The target is an endonuclease from Halobacteria.

Target sequence: MSKVDHDPASRRYAKKWQETLDRDESYYIPEKYQLGIVANYLSRHDITYTTEGEVFCYPIDILAVKRGSTIAIELKSRNVGAGIEQAQRNTDYVDYSFLSLWDDDITDELLSRVSDLNIGLLGVGETVTVYSGPSQTGQELCKRSSVIETILDDVRGDPPIQQQ

Starting minibinder: NEDEEEELIEEALSRGLSISELFERTDRFPDSEAAFRFLRRLMRALVERPASDEVQARIFLFARRFTRRYPARRRRQ

Computed backbone of the complex, before any changes:
């Protein structure tokens, strides 16, 4: 993940915040900022990852591997329910599935709901906090080695291997 | 006073300040209205001056937490 100078979208979001400060509204913070913080967290913990990875044409926001275990992370800045559904679907493809939210969007009610599901929850602020850890999934639609190789190919920048 | 605020804005945009540091510095303002004026200036500066994604994210998070601590309803009176 490279550092990027201020872009038009970022300028627009800052302007919207400036215009809405008097309304007691919490404006959403774009997912690209959440991605940057999570990616830095993964890098600092020596977790190999790729963004927008695909497992048999199934896209995953962040696909990672640590000590042979595969990890999916769904990033959401809003529409928490859709994020939960996607994180649950991700359990079909990886060993551990997480939903990632801005930390100040996480409520006790959400923590209670997620605790009954087979997904984990990350809270993103200045750093990443693990609010809930997932159980290893019992269903595997893909071989673990195939998912790991996809991640490693993306990290190396190699084209997808079609042979051998 | 305004010079000091501009120095704080430049520090926040160039090197970045942690959210804790931003609150520590804004807690030194005489009241929440002065701190909100600073926040408005900071957001204007963020519109006008580029900063890294990390710095921008930190400022957005600070602003979101600040507005939850000091709701606008209290500011309108």
């Amino acid at each position: 993940m490279s550092k990027v100078d201020h872009d038009p979208a970022s300028r627009r979001y800052a302007k919207k915040w400036q215009e809405t400060l008097d309304r007691d509204e919490s404006y959403y913070i774009p997912e690209k900022y959440q991605l940057g913080i999570v990616a830095n967290y993964l890098s600092r913990h020596d977790i190999t990852y790729t963004t927008e990875g695909e497992v048999f044409c199934y896209p995953i926001d962040i696909l990672a591997v640590k000590r042979g275990s595969t990890i999916a992370i769904e990033l959401k800045s809003r529409n928490v329910g859709a994020g939960i559904e996607q994180a649950q679907r991700n359990t079909d493809y990886v060993d551990y599935s997480f939903l990632s939210l801005w930390d100040d969007d996480i409520t006790d009610e959400l923590l209670s709901r997620v605790s009954d599901l087979n997904i984990g929850l990350l809270g993103v602020g200045e750093t990443v906090t693990v609010y809930s850890g997932p159980s290893q999934t019992g269903q595997e639609l893909c071989k673990r080695s195939s998912v790991i190789e996809t991640i490693l190919d993306d990290v190396r920048g190699d084209p997808p291997i079609q042979q051998q | 006073n305004e010079d000091e605020e501009e120095e704080l804005i430049e520090e926040a945009l160039s090197r970045g300040l942690s959210i804790s540091e931003l609150f520590e510095r804004t807690d030194r303002f005489p009241d929440s209205e002065a701190a909100f004026r600073f926040l408005r200036r900071l957001m204007r500066a963020l519109v006008e001056r580029p900063a890294s994604d990390e710095v921008q994210a930190r400022i957005f998070l600070f602003a979101r937490r600040f507005t939850r601590r000091y709701p606008a309803r209290r500011r309108r009176q």

All structures and binding outcomes here come from prediction, not measurement.

## Step 1: I19E and R64H

When I19E and R64H are applied to the starting design, our first reference, binding should weaken sharply. In the reference, binder I19 contacts target E126, while R64 lies against target W17, I29 and W102 and forms salt bridges with D104 and D105. The variant cannot be placed reliably. Lost charge pairing and a new acid beside E126 are both plausible causes.

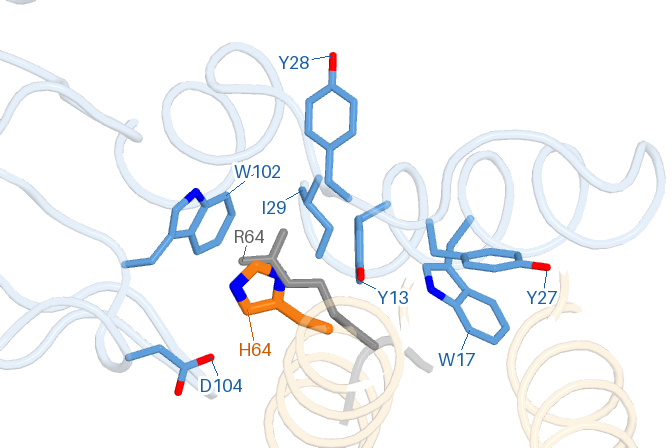
R64H, with the old side chain gray, the new one orange, and target residues including W17, W102 and D104 blue. In every panel, a dashed line is a polar contact in that particular model; the text follows the consensus of the predictions, so the two can differ.

## Step 2: A51Y and P71H

There is reason to expect that A51Y and P71H leave binding about the same. Binder Y51, in a loop, finds no lasting partner. H71 hydrogen-bonds to the backbone of target L21 and R23, but bonds lost elsewhere may offset this. Neither mutation is kept.

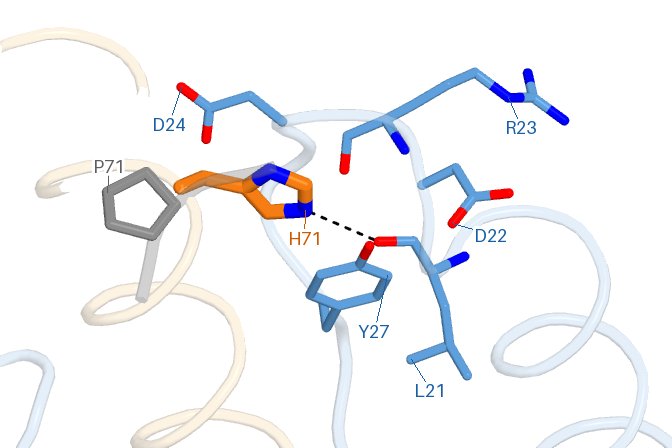
P71H beside target L21, D22, R23 and D24.

## Step 3: R40L and M43L

When R40L and M43L are modeled, the complex is greatly destabilized. Binder R40 normally rests on target L21 and pairs with D22, and M43 covers target W17 and Q18. No dependable pose emerges. Leucine cannot replace the salt bridge, which may matter, but this step does not separate the mutations.

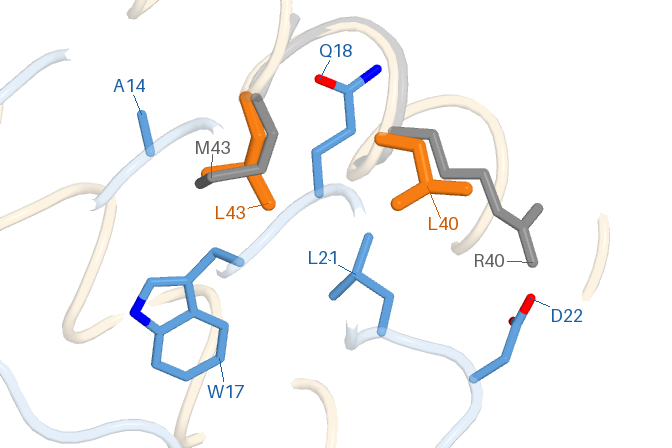
R40L and M43L overlaid on the reference pose, near target W17, Q18, L21 and D22.

## Step 4: V55T and R64D

V55T and R64D are expected to weaken the complex severely. Binder V55 has no regular target contact, while R64D reverses a charge facing target D104 and D105. With the variant's position uncertain, repulsion is only one possibility; threonine, a poor helix former, could also unsettle the binder's fourth helix.

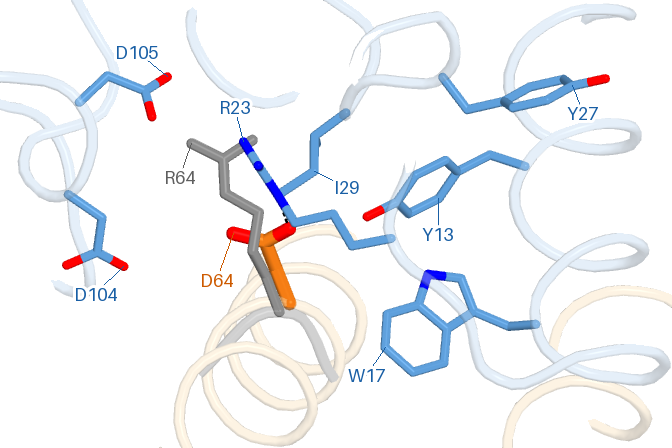
R64D near target W17, I29, D104 and D105.

## Step 5: F60L and A63L

With F60L and A63L applied, the hold on the target should become much weaker. Binder F60 nestles among target Y13, A14, W17, I29 and Y33, and A63 sits against W17. The variant has no convincing placement. Leucine may underfill the ring's space, crowd the alanine's, or both.

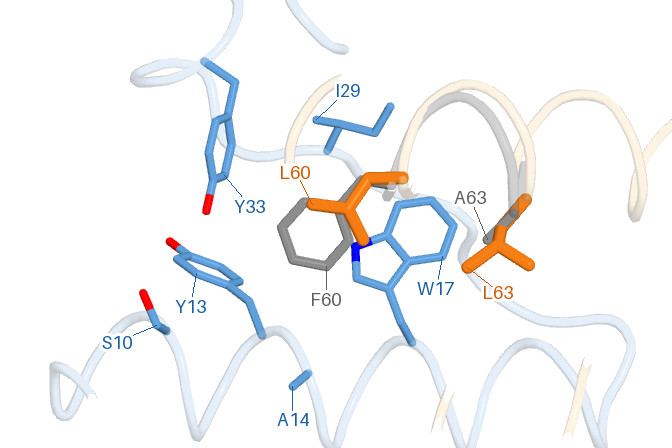
F60L and A63L among target Y13, A14, W17, I29 and Y33.

## Step 6: L46N and A63S

We can expect L46N and A63S to make binding weaker. Binder S63 still meets target W17, but N46 gives up leucine's contact with target A14, which binder F60 also loses. Polar side chains probably suit this hydrophobic patch poorly. The starting design remains the reference.

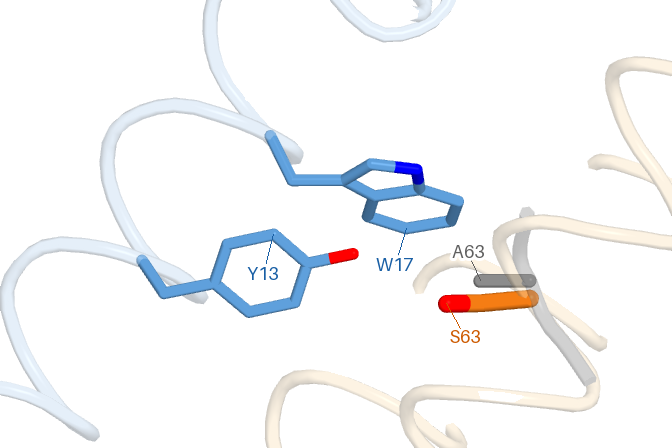
A63S beside target Y13 and W17.

## Step 7: I19V and M43L

Modeling I19V and M43L gives a more stable complex. Binder V19 preserves the packing and backbone hydrogen bond with target E126. L43 keeps target W17 and Q18 and adds L21. Fuller hydrophobic coverage may outweigh the salt bridges lost at target D104, though neither mutation is tested alone. Both enter the reference, and the tolerance of L43 points toward R40L as the problem in step 3.

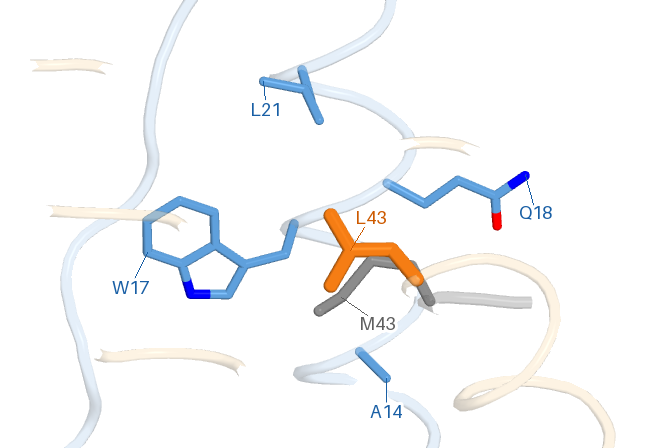
M43L with target A14, W17, Q18 and L21.

## Step 8: R64H and A72N

Note that R64H and A72N are expected to weaken the complex. Binder H64 retains packing against target W17 and I29 and touches D104, but lacks arginine's salt bridge to D105, a possible cost. N72 loses a glancing contact with target D24. The pair is dropped.

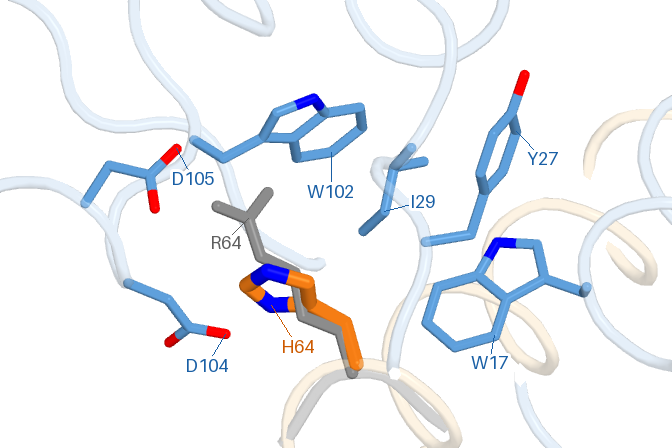
R64H near target W17, I29, D104 and D105.

## Step 9: R40K and Y70R

When R40K and Y70R are applied, binding should strengthen. Binder K40 stays on target L21 and moves its salt bridge from D22 to D24. R70 just reaches D24, where tyrosine had no consistent contact. Extra positive charge plausibly suits this acidic loop. Binder D53 and Q56 also gain hydrogen bonds to target S10. Both mutations are carried forward.

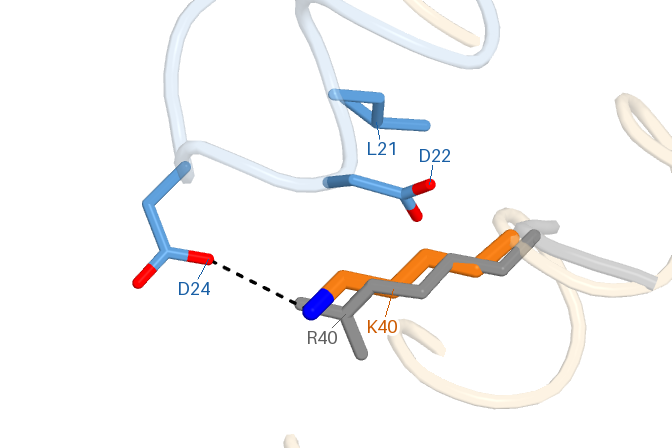
R40K with target L21, D22 and D24.

## Step 10: A57T and T67R

There is reason to expect that A57T and T67R make binding far weaker. Binder T57 adds target I37 to its contact with Y33, and R67 trades target S26 for backbone hydrogen bonds to L21 and R23. Meanwhile, binder L43 loses target L21, and binder D53 its bond to S10. The larger side chains may displace their neighbors, but the contacts hardly explain so large a drop.

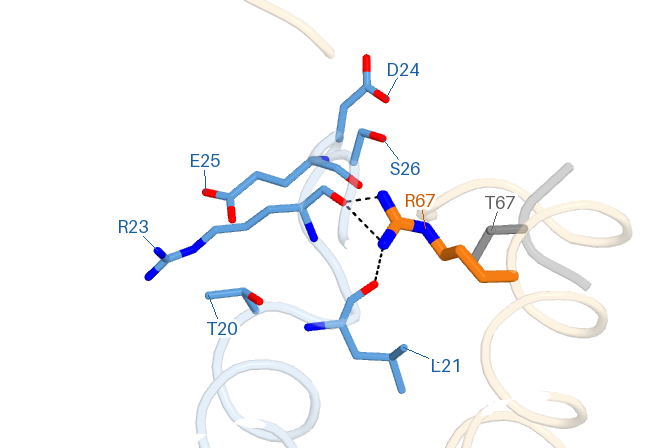
T67R near target L21, R23, D24 and S26.

## Step 11: F36Y and D53N

When F36Y and D53N are modeled, the complex is destabilized. Binder Y36 gains a hydrogen bond to the backbone of target L21 but leaves D24. N53 remains against target Y33 without aspartate's salt bridge to K32 or hydrogen bond to S10. Those losses may outweigh relief from the like charge of target D7.

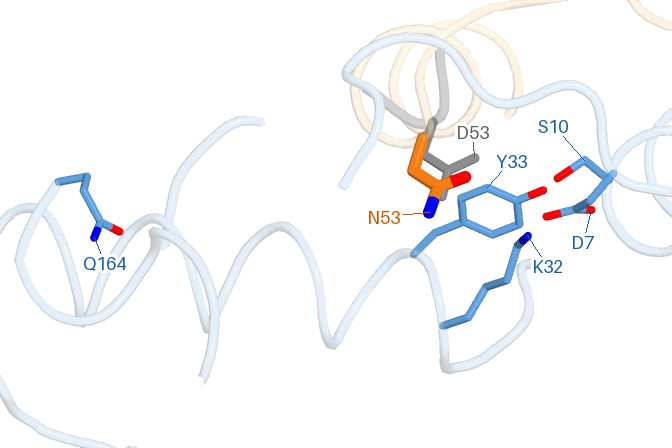
D53N among target D7, S10, K32 and Y33.

## Step 12: L43A and R68Q

L43A and R68Q are expected to loosen the complex. Binder A43 still touches target W17 and Q18 but falls short of L21. Q68 loses arginine's bond to the backbone of target D104 and its salt bridge with D105. Either loss could be responsible. The step 9 design remains the reference.

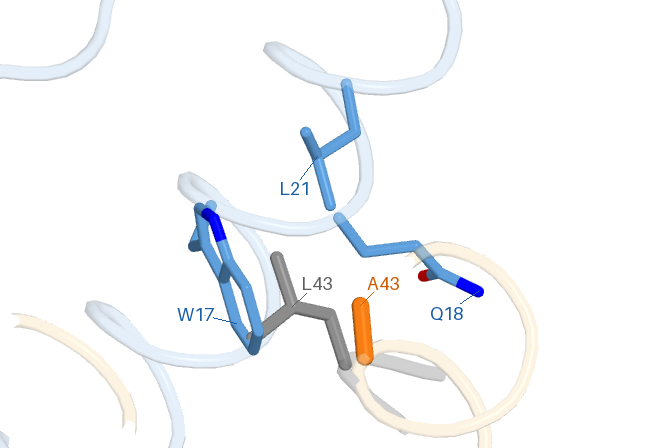
L43A beside target W17, Q18 and L21.

## Step 13: R64D and P71R

Once R64D and P71R are applied, binding should tighten. Binder D64 keeps the packing against target W17 and I29, although it forfeits the D105 salt bridge and sits near the like-charged D104. R71 hydrogen-bonds to target S26, where proline had no stable contact, and binder R70 and R74 gain salt bridges to target D24.

Replacing proline may let the end of the helix engage the acidic loop well enough to pay for D64. Given step 4, the effect of R64D may depend on the surrounding sequence. Both mutations join the reference.

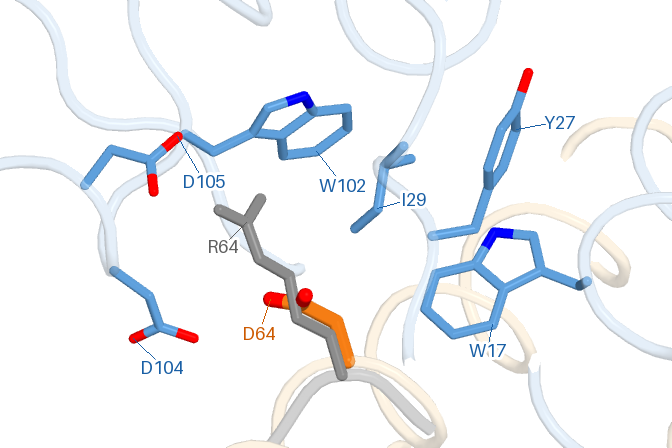
R64D with target W17, I29, W102, D104 and D105.

## Step 14: L39I and L61K

The expectation for L39I and L61K is much weaker binding. In the reference, binder L39 touches target L21, and L61 fits against target I29, W102, G125 and E126. The variant yields no trustworthy pose. Burying lysine's charge is a likely penalty, though isoleucine's branching may contribute.

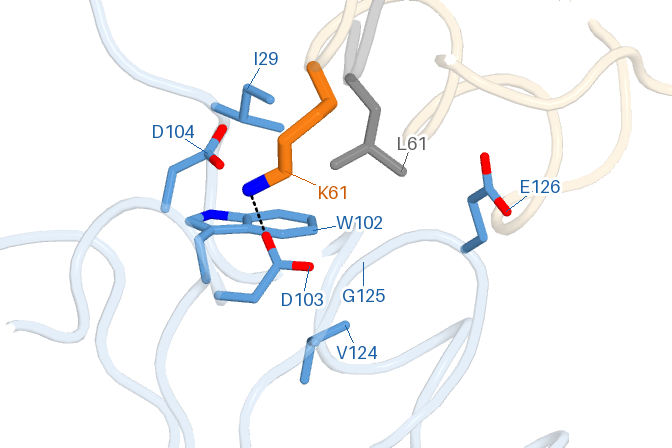
L61K near target I29, W102, G125 and E126.

## Step 15: S52W and D64M

Modeled with S52W and D64M, the complex is far less stable. Binder S52 only grazes target V4, whereas W52 lies against Q163 and Q164 at the target's end. M64 keeps target W17 and I29 and removes the repulsion with D104. Binder Q56 loses its bond to the backbone of target S10, but the contacts do not clearly account for the decline.

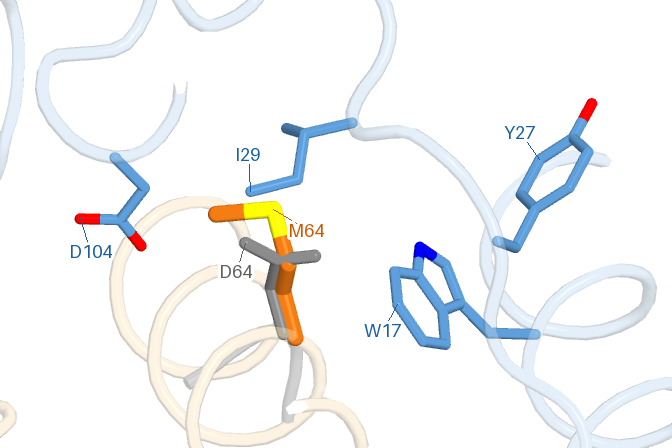
D64M with target W17, Y27, I29 and D104.

## Step 16: S52F and A57W

S52F and A57W are expected to weaken the complex greatly. Binder S52 lies in a loop at the interface's edge, and A57 directly against target Y33. The variant cannot be positioned with confidence. Tryptophan may not fit there, although an aromatic residue at 52 also accompanies the drop in step 15. Neither mutation is kept.

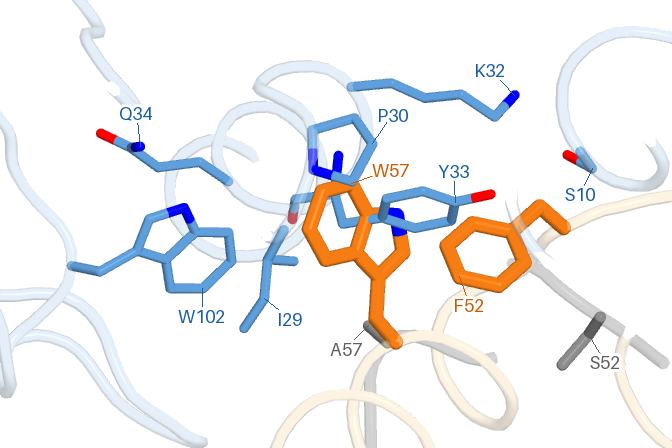
A57W and S52F overlaid on the reference pose, near target S10, P30, K32 and Y33.

## Final design

The best design is that of step 13, carrying I19V, R40K, M43L, R64D, Y70R and P71R. Its interface is confidently modeled, and it is predicted to bind far better than the start.

Final sequence: NEDEEEELIEEALSRGLSVSELFERTDRFPDSEAAFRFLKRLLRALVERPASDEVQARIFLFADRFTRRRRARRRRQ

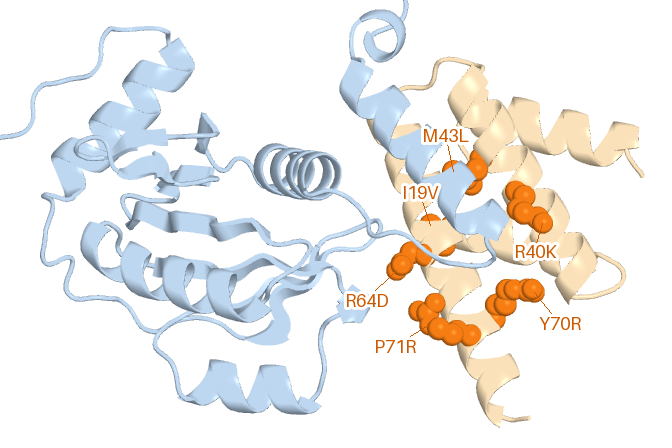
The final complex, with the target pale blue, the binder pale orange and the mutated side chains as orange spheres.

## What the target wants

The predictions favor a hydrophobic center: binder F60 among target Y13, W17 and Y33, L61 against I29 and W102, and leucines at 39, 43 and 46 along the target helix bearing A14 and L21. Alanine suits binder positions 57 and 63, which face aromatic rings.

Around this center, they favor a basic residue at binder 40, and arginines at 65, 68, 70, 71 and 74 toward the target's acidic patches around D24 and D104. Binder D53 and Q56 supply polar contacts around target S10, K32 and Y33. Position 64 touches target W17 and I29, but its preferred charge is unresolved, since aspartate is favored only alongside P71R.

The predictions argue against polar or shortened side chains in the center, extra bulk at 52, 57 or 63, and removing the charge at 40, 53 or 68. Because every mutation is tested in a pair, these preferences remain inferences.